Scientist: How does an antibody grip a site where two cysteines and a histidine sit among charged side chains and exposed backbone? The target is an HMA domain-containing protein from Pseudomonadota.

Its sequence is: MQLSVDDMTCQHCARAITEAVREADPAASVIVDVGAQCVTVAADVSSGVIVTTISDAGYTAVIRAG

The starting antibody Fv is: VH: EVKLVESGGGLVQPGGSLKLSCAASGITFSSYLMSWVRQTPEKRLEWVAYISKDGSDKYYPDTVKGRFTISRDNAKNSLYLQMSSLRSEDTAMYYCARIKRYGRSSYVMDVWGAGTTVTVSS VL: DIQMTQSPSSLSASLGGKVTITCKASQDIGKHIAWYQHKPGKGPRLLIQYANTLQPDIPSRFTGSGSGRDYSFSISNLEPEDIAIYYCLQAFSDYTFGGGTQLEIK

Predicted starting complex, target first:
């Protein structure tokens, strides 16, 4: 799934988001494009869990294709 | 009042090892990213490492990767830098610094210690 | 790696005057730049983050501006306590400091 994260503006943000998602699902595939402010996640947990996880890390994520 | 106090600097020979410590007070230590930054004799500032809040993720520039290890003990409000395979170019004043996230997700060092000196010389 | 070219390396100015220091990034850093003051025997002091946002307790005579690759930092109404080395820092990808600017007051 793809998420827009408008407050992800640097590599440190990308690292924080990746760390949070992998804590929730250690097997998740996470691809971050800082320039596009886009996070692509392939995970076993639901999209609601991923959005909540990113919110708990202090970022606002909106599902693009969900 | 937030304070960071570095210790453990000294004179070491090339190839040697040294462990730096940083004691933090006046903050909820586990709530912040922490970093090491050094100032060379030429007055250049160089980022050396930073570590995630729980200590599980660590980041380094290529100049020190594989030789330096950052770590933290949140129960002791302490940050560490284990330095190995030291070289003359590692001679510097080493600073402990807190990284703070600001509104637009800006991550910069806001509170610094006064530093501890590492000299690598024969 | 992002390079930060800071100019000038040193400058001298009169009390009450104004100075401007520039930093040019090797790529667009999206205003992820901070400015520091460093005096002997102390740690660096954060003055400005995110190009133009002044830290609490920093006088408004310190200013920052810029976007993209080109950033400026100015001190107006220079005071003797402003004698220091000033550094920019890019915080877009890892961390890179500019080479520093030694300010003297004549």
């Amino acid at each position: 799934m793809q998420l827009s994260v408008d407050d992800m503006t640097c590599q440190h943000c990308a690292r924080a988001i990746t760390e949070a998602v992998r804590e929730a699902d250690p097997a998740a595939s996470v691809i971050v494009d800082v320039g596009a402010q886009c996070v692509t996640v392939a995970a076993d947990v639901s999209s609601g869990v991923i959005v909540t996880t990113i919110s708990d890390a202090g970022y606002t994520a909106v599902i693009r294709a969900g | 009042e937030v304070k960071l106090v570095e210790s453990g600097g000294g004179l070491v020979q090339p190839g040697g090892s040294l462990k730096l410590s940083c004691a933090a007070s006046g903050i909820t230590f586990s709530s912040y990213l922490m970093s090491w930054v050094r100032q060379t004799p030429e007055k250049r500032l160089e980022w050396v490492a930073y570590i995630s809040k729980d200590g599980s993720d660590k980041y380094y520039p290529d100049t020190v990767k594989g030789r330096f290890t950052i770590s933290r003990d949140n129960a002791k409000n302490s940050l560490y830098l284990q330095m190995s395979s030291l070289r003359s170019e590692d001679t510097a004043m080493y600073y402990c610094a807190r990284i703070k996230r600001y509104g637009r997700s800006s991550y910069v060092m806001d509170v610094w210690g006064a530093g501890t000196t590492v000299t690598v010389s024969s | 790696d992002i390079q930060m070219t800071q100019s000038p390396s040193s400058l001298s100015a009169s009390l009450g005057g104004k100075v401007t220091i520039t930093c040019k990034a090797s790529q667009d850093i999206g205003k992820h730049i901070a400015w520091y003051q460093h005096k002997p025997g102390k740690g660096p002091r954060l003055l400005i983050q995110y190009a133009n946002t002044l830290q609490p307790d920093i006088p408004s005579r310190f200013t920052g501006s810029g976007s993209g690759r080109d950033y400026s930092f100015s001190i107006s109404n220079l005071e003797p306590e402003d004698i220091a080395i000033y550094y920019c820092l890019q915080a877009f990808s890892d961390y890179t400091f500019g080479g520093g600017t030694q300010l003297e007051i004549k």

Colleague: It has to combine close fit with polar pairing. At the start, VH Tyr50, VH Tyr107 and VL Tyr95 surround target His12, while VL Asp94 forms a salt bridge with target Arg15. Numbering runs sequentially along each chain. All structures and binding effects here are computed, not measured.

Scientist: How would you categorise VH Asp54 to Asn with VL Phe92 to Leu?

Colleague: Affinity-enhancing, by prediction, so this candidate becomes the parent, the design that later substitutions build on. In CDR-H2, Asn54 grazes target Glu23, where Asp had no lasting contact. In CDR-L3, Leu92 loses target Val34 but keeps the contact with Cys10 and the backbone hydrogen bond to Gln11. Removing negative charge near a glutamate may help, though neither substitution is isolated.

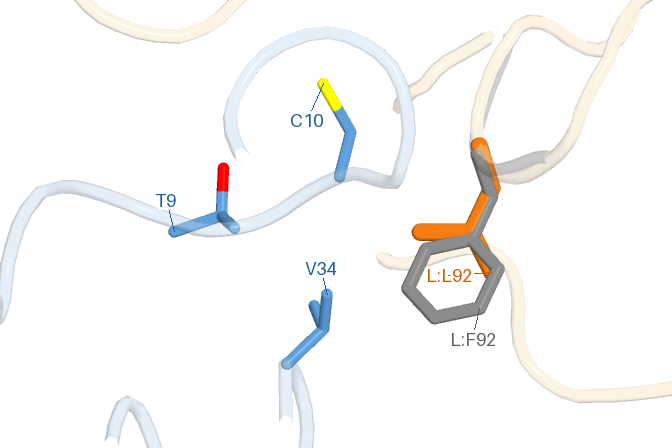
VL Phe92 to Leu, with the old side chain gray, the new one orange, and target Thr9, Cys10 and Val34 blue. Here and below, any dashes link polar atoms that lie close in one sampled model; a bond that most other predictions lack is treated as absent in the text.

Scientist: Does combining VH Tyr50 to Ile with VL His32 to Lys, Leu92 to Ile and Ser93 to Leu strengthen binding?

Colleague: No, predicted binding gets far weaker, and no reliable pose emerges. In the parent, Tyr50 in CDR-H2 hydrogen-bonds to target His12 and Arg15, and His32 in CDR-L1 to target Thr9. Losing those polar rings is a plausible cause.

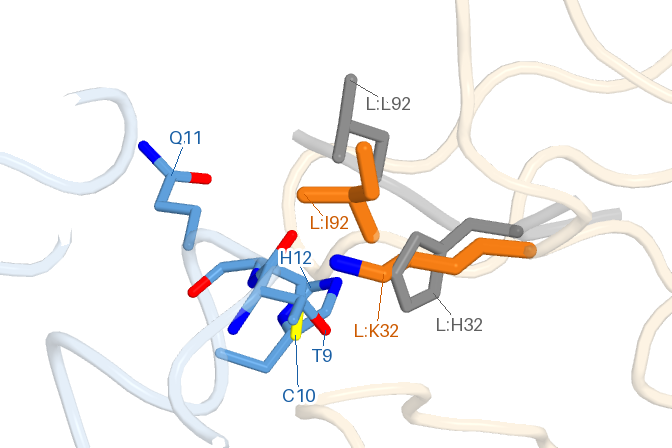
VL Leu92 to Ile and His32 to Lys, overlaid on the parent's pose beside target Thr9, Cys10, Gln11 and His12.

Scientist: Are VH Asp57 to Thr and Tyr59 to Arg expected to increase affinity?

Colleague: No; a large decrease is expected. Both CDR-H2 positions touch target Glu19 in the parent, and VH Tyr59 also lies against target Arg15. An arginine there might repel Arg15, but the new geometry is too uncertain to tell.

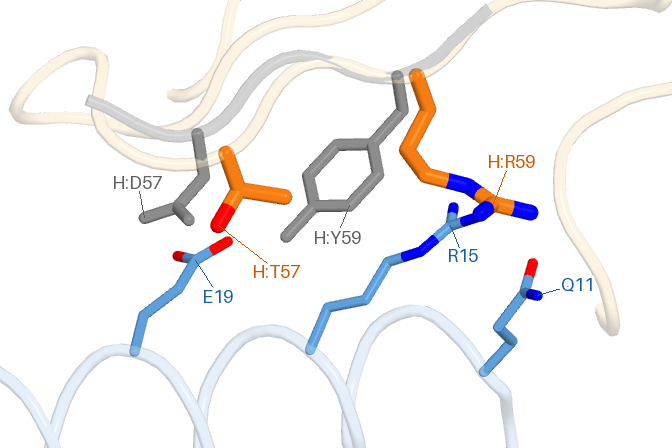
VH Asp57 to Thr and Tyr59 to Arg, placed on the parent's pose near target Gln11, Arg15 and Glu19.

Scientist: Could VH Tyr50 to Phe, Tyr59 to Phe and Arg101 to His, plus VL Asp94 to Gly, weaken the interaction?

Colleague: Yes, severe weakening is predicted, with no dependable pose. The phenylalanines lack the hydroxyls suited to bonding with target His12, Arg15 and Glu19, and glycine in CDR-L3 cannot form the salt bridge. In CDR-H3, histidine may fall short of the target backbone at Ala57 and Gly58, which Arg101 reaches.

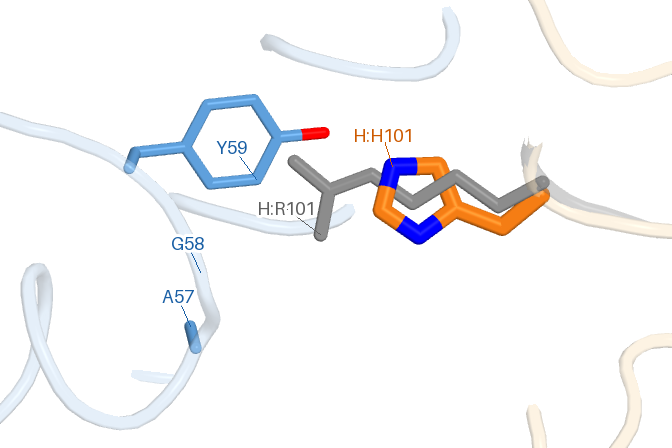
VH Arg101 to His, superposed on the parent's pose with target Ala57, Gly58 and Tyr59.

Scientist: Would VH Asp57 to Ser and Ser105 to Gly, with VL Ile33 to Leu and Leu92 to Ser, make binding weaker or stronger?

Colleague: Much weaker, as modelled. Gly105 in CDR-H3 loses serine's hydrogen bond to the target Asp7 backbone, and both VL position 92 and VH Tyr107 lose contact with target Cys10. Uncovering that cysteine may outweigh a new backbone bond from VH Arg104 to target Thr9. VH Ser57 still meets target Glu19, and VL position 33 stays out of contact.

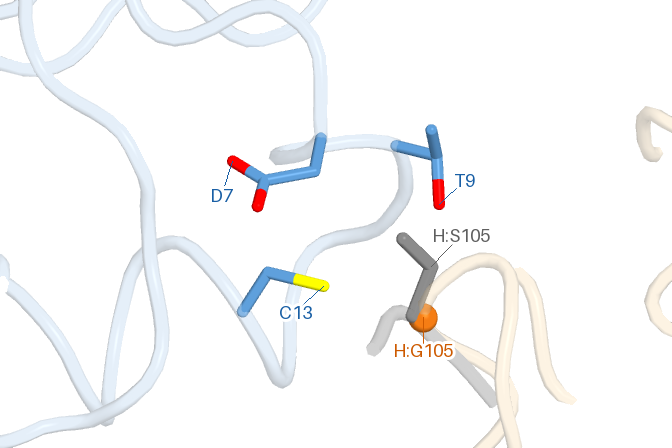
VH Ser105 to Gly beside target Asp7, Thr9 and Cys13.

Scientist: Which category fits VH Arg104 to Trp with Ser105 to Ala?

Colleague: Affinity-reducing, by prediction. Arg104 in CDR-H3 forms a salt bridge with target Asp7 and hydrogen-bonds to Gly58 and Thr60. Tryptophan instead leans on target Asp6 and Asp7 and bonds to Thr9 through its backbone, while alanine drops serine's bond to Asp7. The net loss of polar pairing may be the cost.

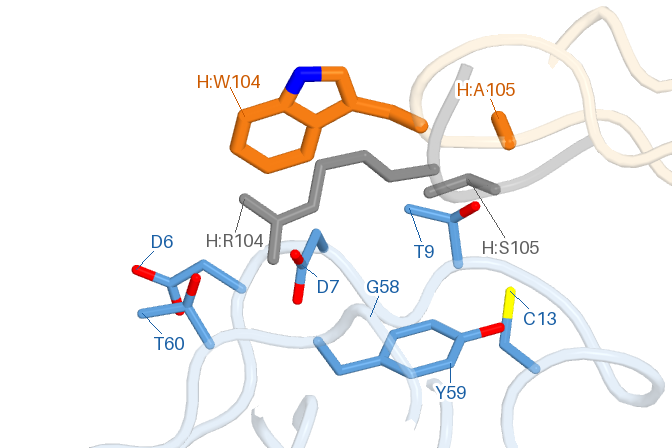
VH Arg104 to Trp and Ser105 to Ala, with target residues including Asp6, Asp7, Thr9 and Thr60.

Scientist: Do VH Tyr50 to Arg and Arg104 to Asp strengthen binding?

Colleague: No, computed binding is far weaker, and the pose is unresolved. Judging from the parent, both could bring like charges together: arginine near target Arg15, and aspartate near target Asp7.

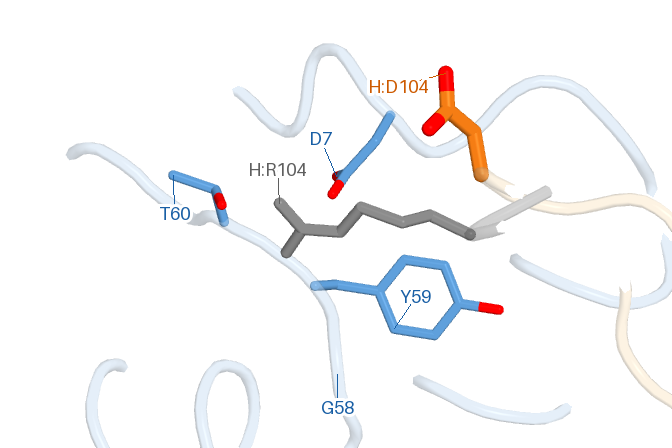
VH Arg104 to Asp, overlaid on the parent's pose near target Asp7, Gly58, Tyr59 and Thr60.

Scientist: Should we expect higher affinity from VH Tyr50 to Ile with Ser105 to Thr?

Colleague: No; a steep drop is expected. Ile50 only brushes target His12 and Arg15, and VL Ala91 loses its backbone bond to His12. Thr105 rests against target Thr9 instead of bonding to Asp7. Although VH Arg104 gains a backbone bond to target Tyr59, the looser hold on His12 may matter more.

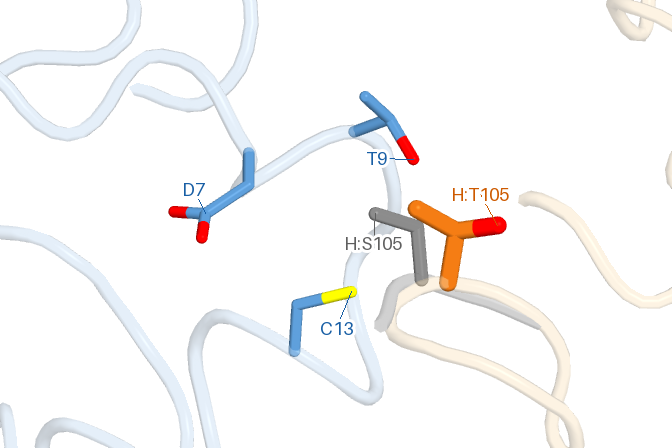
VH Ser105 to Thr near target Asp7, Thr9 and Cys13.

Scientist: Could VH Arg104 to Gly with VL Ala91 to Ser weaken the interaction?

Colleague: Unlikely; it is predicted to strengthen, and this becomes the parent. Gly104 trades arginine's contacts for a backbone hydrogen bond to target Thr9. Ser91 in CDR-L3 keeps the backbone bond to target His12, while VL His32 comes off target Cys10. Glycine may let the loop settle more easily, but the contacts alone don't explain the gain: Trp104 makes the Thr9 bond too.

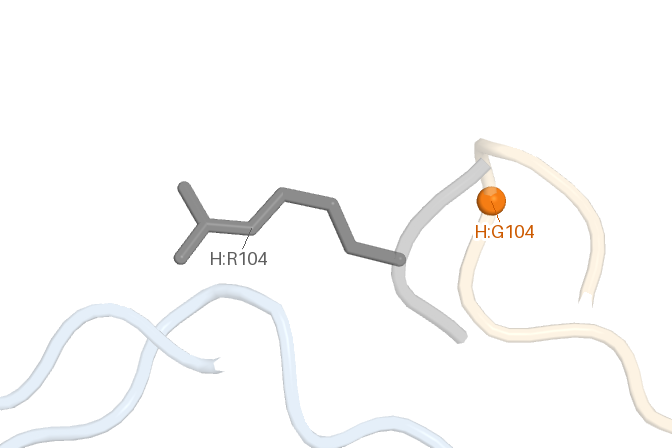
VH Arg104 to Gly, with the earlier binder overlaid on the new pose and no target residue near enough to draw.

Scientist: Would a candidate with VH Asp57 to His and Gly104 to Leu, plus VL His32 to Leu and Asp94 to Asn, bind more weakly or more strongly?

Colleague: Far more weakly, by prediction, with no trustworthy pose. Leucine cannot reproduce the side-chain hydrogen bonds from VL His32 to target Thr9, and asparagine lacks the charge that pairs with target Arg15. Either could contribute, as could the VH substitutions.

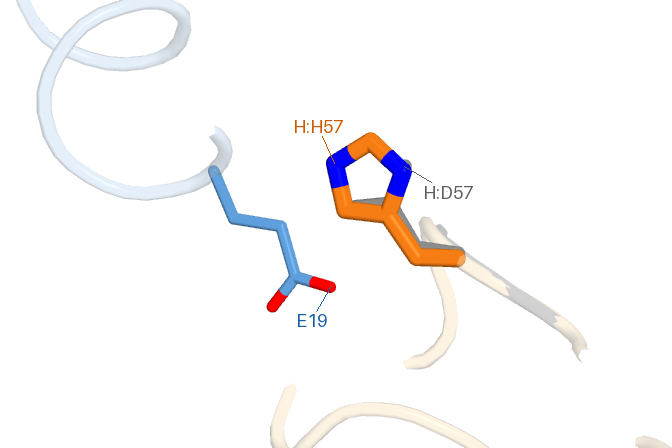
VH Asp57 to His, placed on the parent's pose beside target Glu19.

Scientist: How do you classify VH Lys53 to Pro with Val108 to Leu?

Colleague: As affinity-reducing in the predictions. Neither position, in CDR-H2 and CDR-H3 respectively, touches the target consistently before or after, so contacts offer no explanation. Proline might distort its loop.

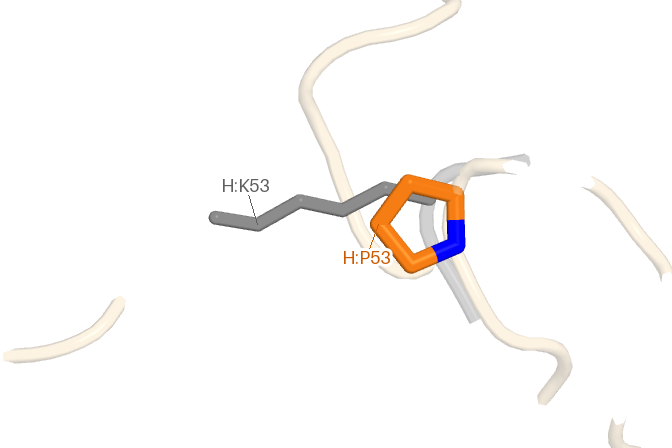
VH Lys53 to Pro, with no target residue close enough to show.

Scientist: Do VL Gln55 to Met and Tyr95 to Phe strengthen binding?

Colleague: No, predicted binding stays about the same, and the parent is kept. Position 55 in CDR-L2 has no stable contact either way. Phe95 in CDR-L3 sits against target His12 as tyrosine does, suggesting that this hydroxyl is dispensable.

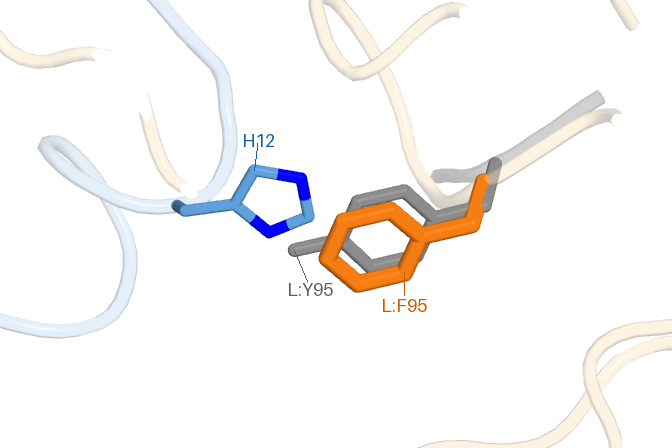
VL Tyr95 to Phe beside target His12.

Scientist: Is affinity expected to rise with VH Ser56 to His, Lys58 to Gln and Tyr107 to Phe, plus VL Tyr95 to Phe?

Colleague: Yes, an increase is expected, and all four pass into the new parent. His56 in CDR-H2 gains a hydrogen bond to target Glu23, while position 58 remains out of contact. Phe107 in CDR-H3 loses the bond to target Tyr59 but still covers Cys10, His12 and Cys13, and VL Phe95 stays against His12. The Glu23 bond is a plausible contributor, though it isn't isolated.

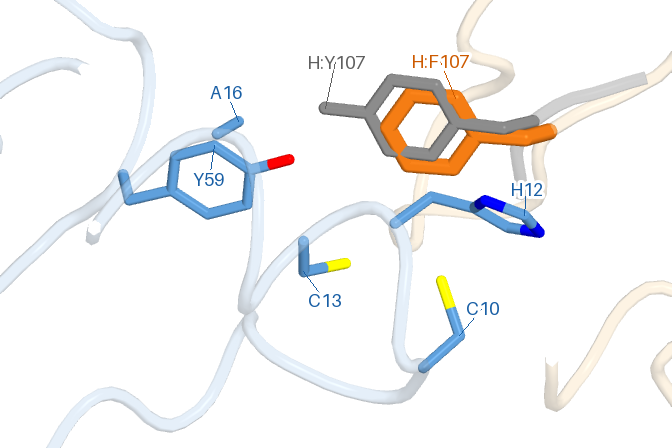
VH Tyr107 to Phe among target Cys10, His12, Cys13, Ala16 and Tyr59.

Scientist: Might VH Tyr59 to Glu and Arg101 to Lys, with VL Leu92 to Asp and Ser93 to Phe, weaken the interaction?

Colleague: Yes, a large loss is predicted, and the binder cannot be placed reliably. Glutamate could repel target Glu19, and aspartate puts charge where leucine covers target Cys10. Lysine may also fail to span target Asp7 and the Gly58 backbone as Arg101 does.

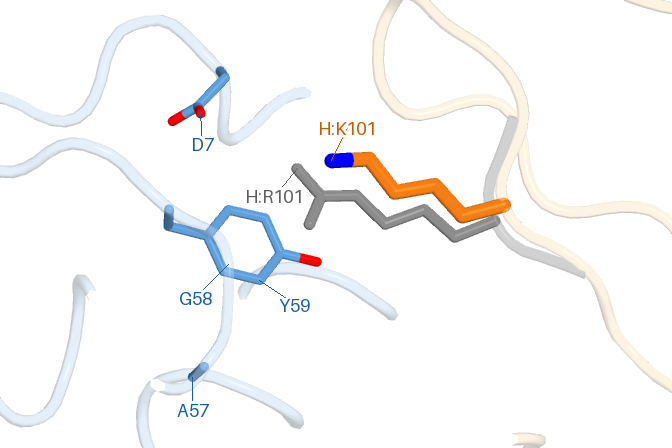
VH Arg101 to Lys, superposed on the parent's pose with target Asp7, Ala57, Gly58 and Tyr59.

Scientist: Would VH Ser105 to Arg with VL His32 to Asn give weaker binding, or stronger?

Colleague: Weaker, the predictions say. Asn32 only skims target Thr9 and Cys10, losing histidine's hydrogen bonds. Arg105 exchanges the bond to target Asp7 for a backbone bond to Thr9, which VH Gly104 loses. VH Arg101 picks up the Asp7 backbone, apparently without making up the difference.

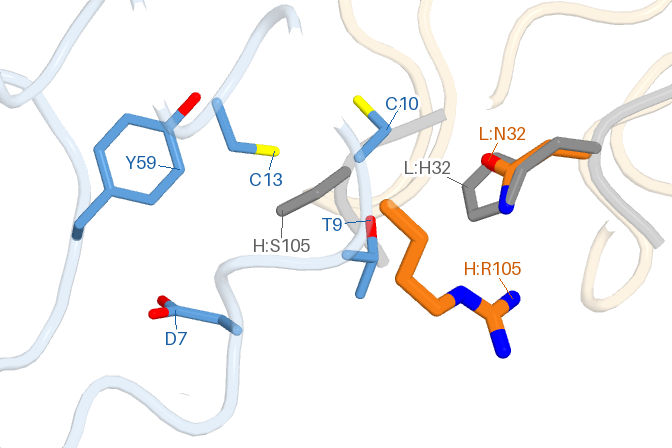
VH Ser105 to Arg and VL His32 to Asn near target Asp7, Thr9, Cys10, Cys13 and Tyr59.

Scientist: How would you categorise VH Tyr50 to Glu, Asn54 to His and His56 to Tyr, with VL Phe95 to Gln?

Colleague: Strongly affinity-reducing, as computed. Yet Glu50 and Gln95 both hydrogen-bond to target His12, Glu50 pairs with Arg15, and His54 meets Glu19 and Glu23. VH Asp57 even gains a salt bridge to target Arg22. Against that, Tyr56 gives up the Glu23 bond, and VH Asp57 and Tyr59 leave Glu19. Perhaps new polar contacts cannot replace those losses and two aromatic rings around His12.

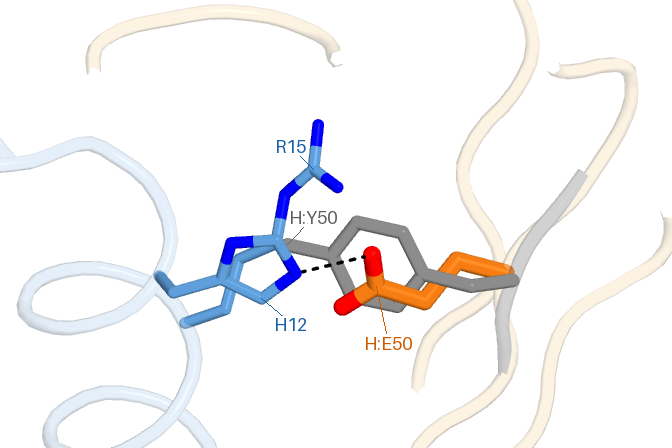
VH Tyr50 to Glu beside target His12 and Arg15, with the earlier binder overlaid on the new pose.

Scientist: Do VH Tyr102 to Phe and Val108 to Leu strengthen binding?

Colleague: No, modelled binding is roughly unchanged, so the parent stays. Neither CDR-H3 position holds a lasting contact before or after. This hints that Pro53 is the trouble in the earlier pairing with Leu108, although the backgrounds differ.

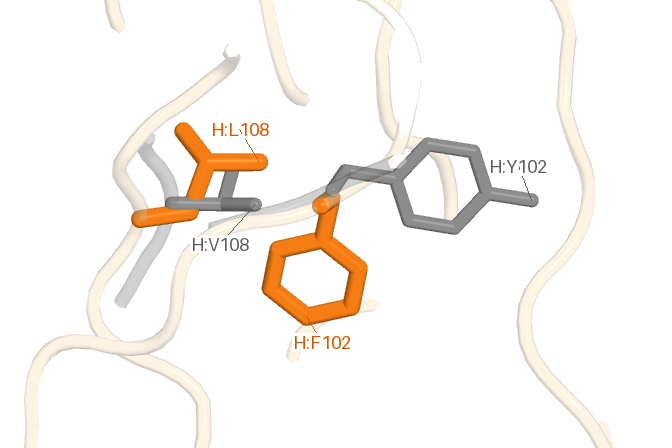
VH Tyr102 to Phe and Val108 to Leu, with no target residue within drawing distance.

Scientist: Are VH Lys53 to Pro, Asp57 to Met, Gly104 to Pro and Ser105 to Gly expected to increase affinity?

Colleague: No; a decrease is expected. Met57 keeps contact with target Glu19 while removing a like charge, and Pro104 retains the backbone bond to target Thr9. But Gly105 loses the bond to target Asp7, and the prolines may strain their loops.

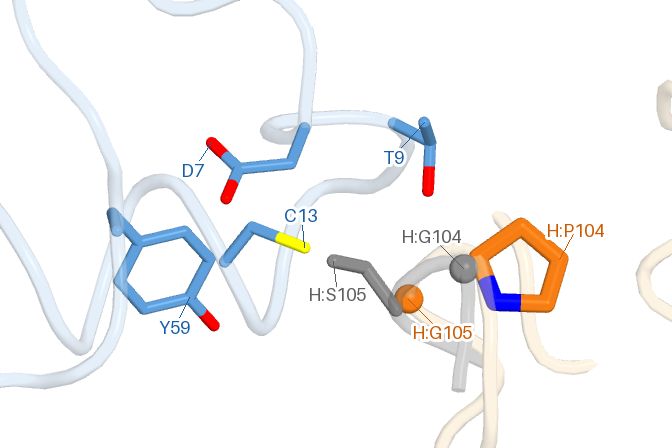
VH Ser105 to Gly and Gly104 to Pro near target Asp7, Thr9, Cys13 and Tyr59.

Scientist: Which design comes out best?

Colleague: The one carrying VH Asn54, His56, Gln58, Gly104 and Phe107, with VL Ser91, Leu92 and Phe95. It is predicted to bind far better than the start, with a confidently modelled interface.

Its sequence is: VH: EVKLVESGGGLVQPGGSLKLSCAASGITFSSYLMSWVRQTPEKRLEWVAYISKNGHDQYYPDTVKGRFTISRDNAKNSLYLQMSSLRSEDTAMYYCARIKRYGGSSFVMDVWGAGTTVTVSS VL: DIQMTQSPSSLSASLGGKVTITCKASQDIGKHIAWYQHKPGKGPRLLIQYANTLQPDIPSRFTGSGSGRDYSFSISNLEPEDIAIYYCLQSLSDFTFGGGTQLEIK

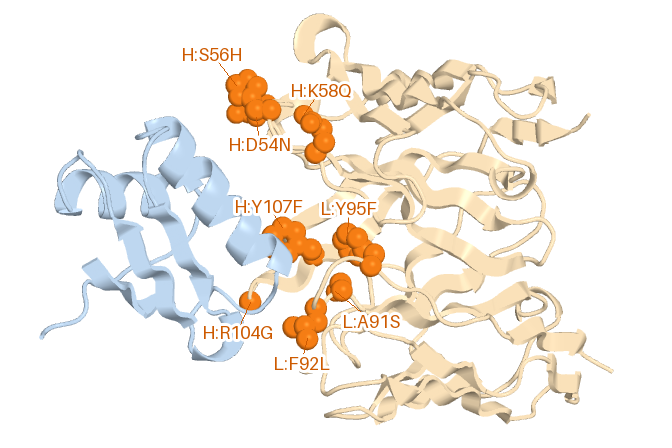
The whole final complex, with the target pale blue, the binder pale orange and side chains that differ from the start as orange spheres.

Scientist: So what does this target want from a binder?

Colleague: The substitutions come in groups, so individual preferences are inferences. The predictions favor aromatic rings around target His12: tyrosine at VH 50, which also hydrogen-bonds, and rings at VH 107 and VL 95, where phenylalanine suffices. They favor nonpolar cover for target Cys10 from VL Leu92, and an acid at VL 94 for target Arg15.

Along the target loops, they favor VL His32 and the backbone of VH Gly104 for Thr9, VH Ser105 for the Asp7 backbone, and VH Arg101 spanning Asp7 and Gly58. On the helix, target Glu19 and Glu23 suit hydrogen-bonding partners such as VH Tyr59 and His56.

They disfavor combinations that strip the rings around His12, uncover Cys10, remove the polar side chains at VL 32 and 94, add like charges near the target's charged residues, or put proline at VH 53.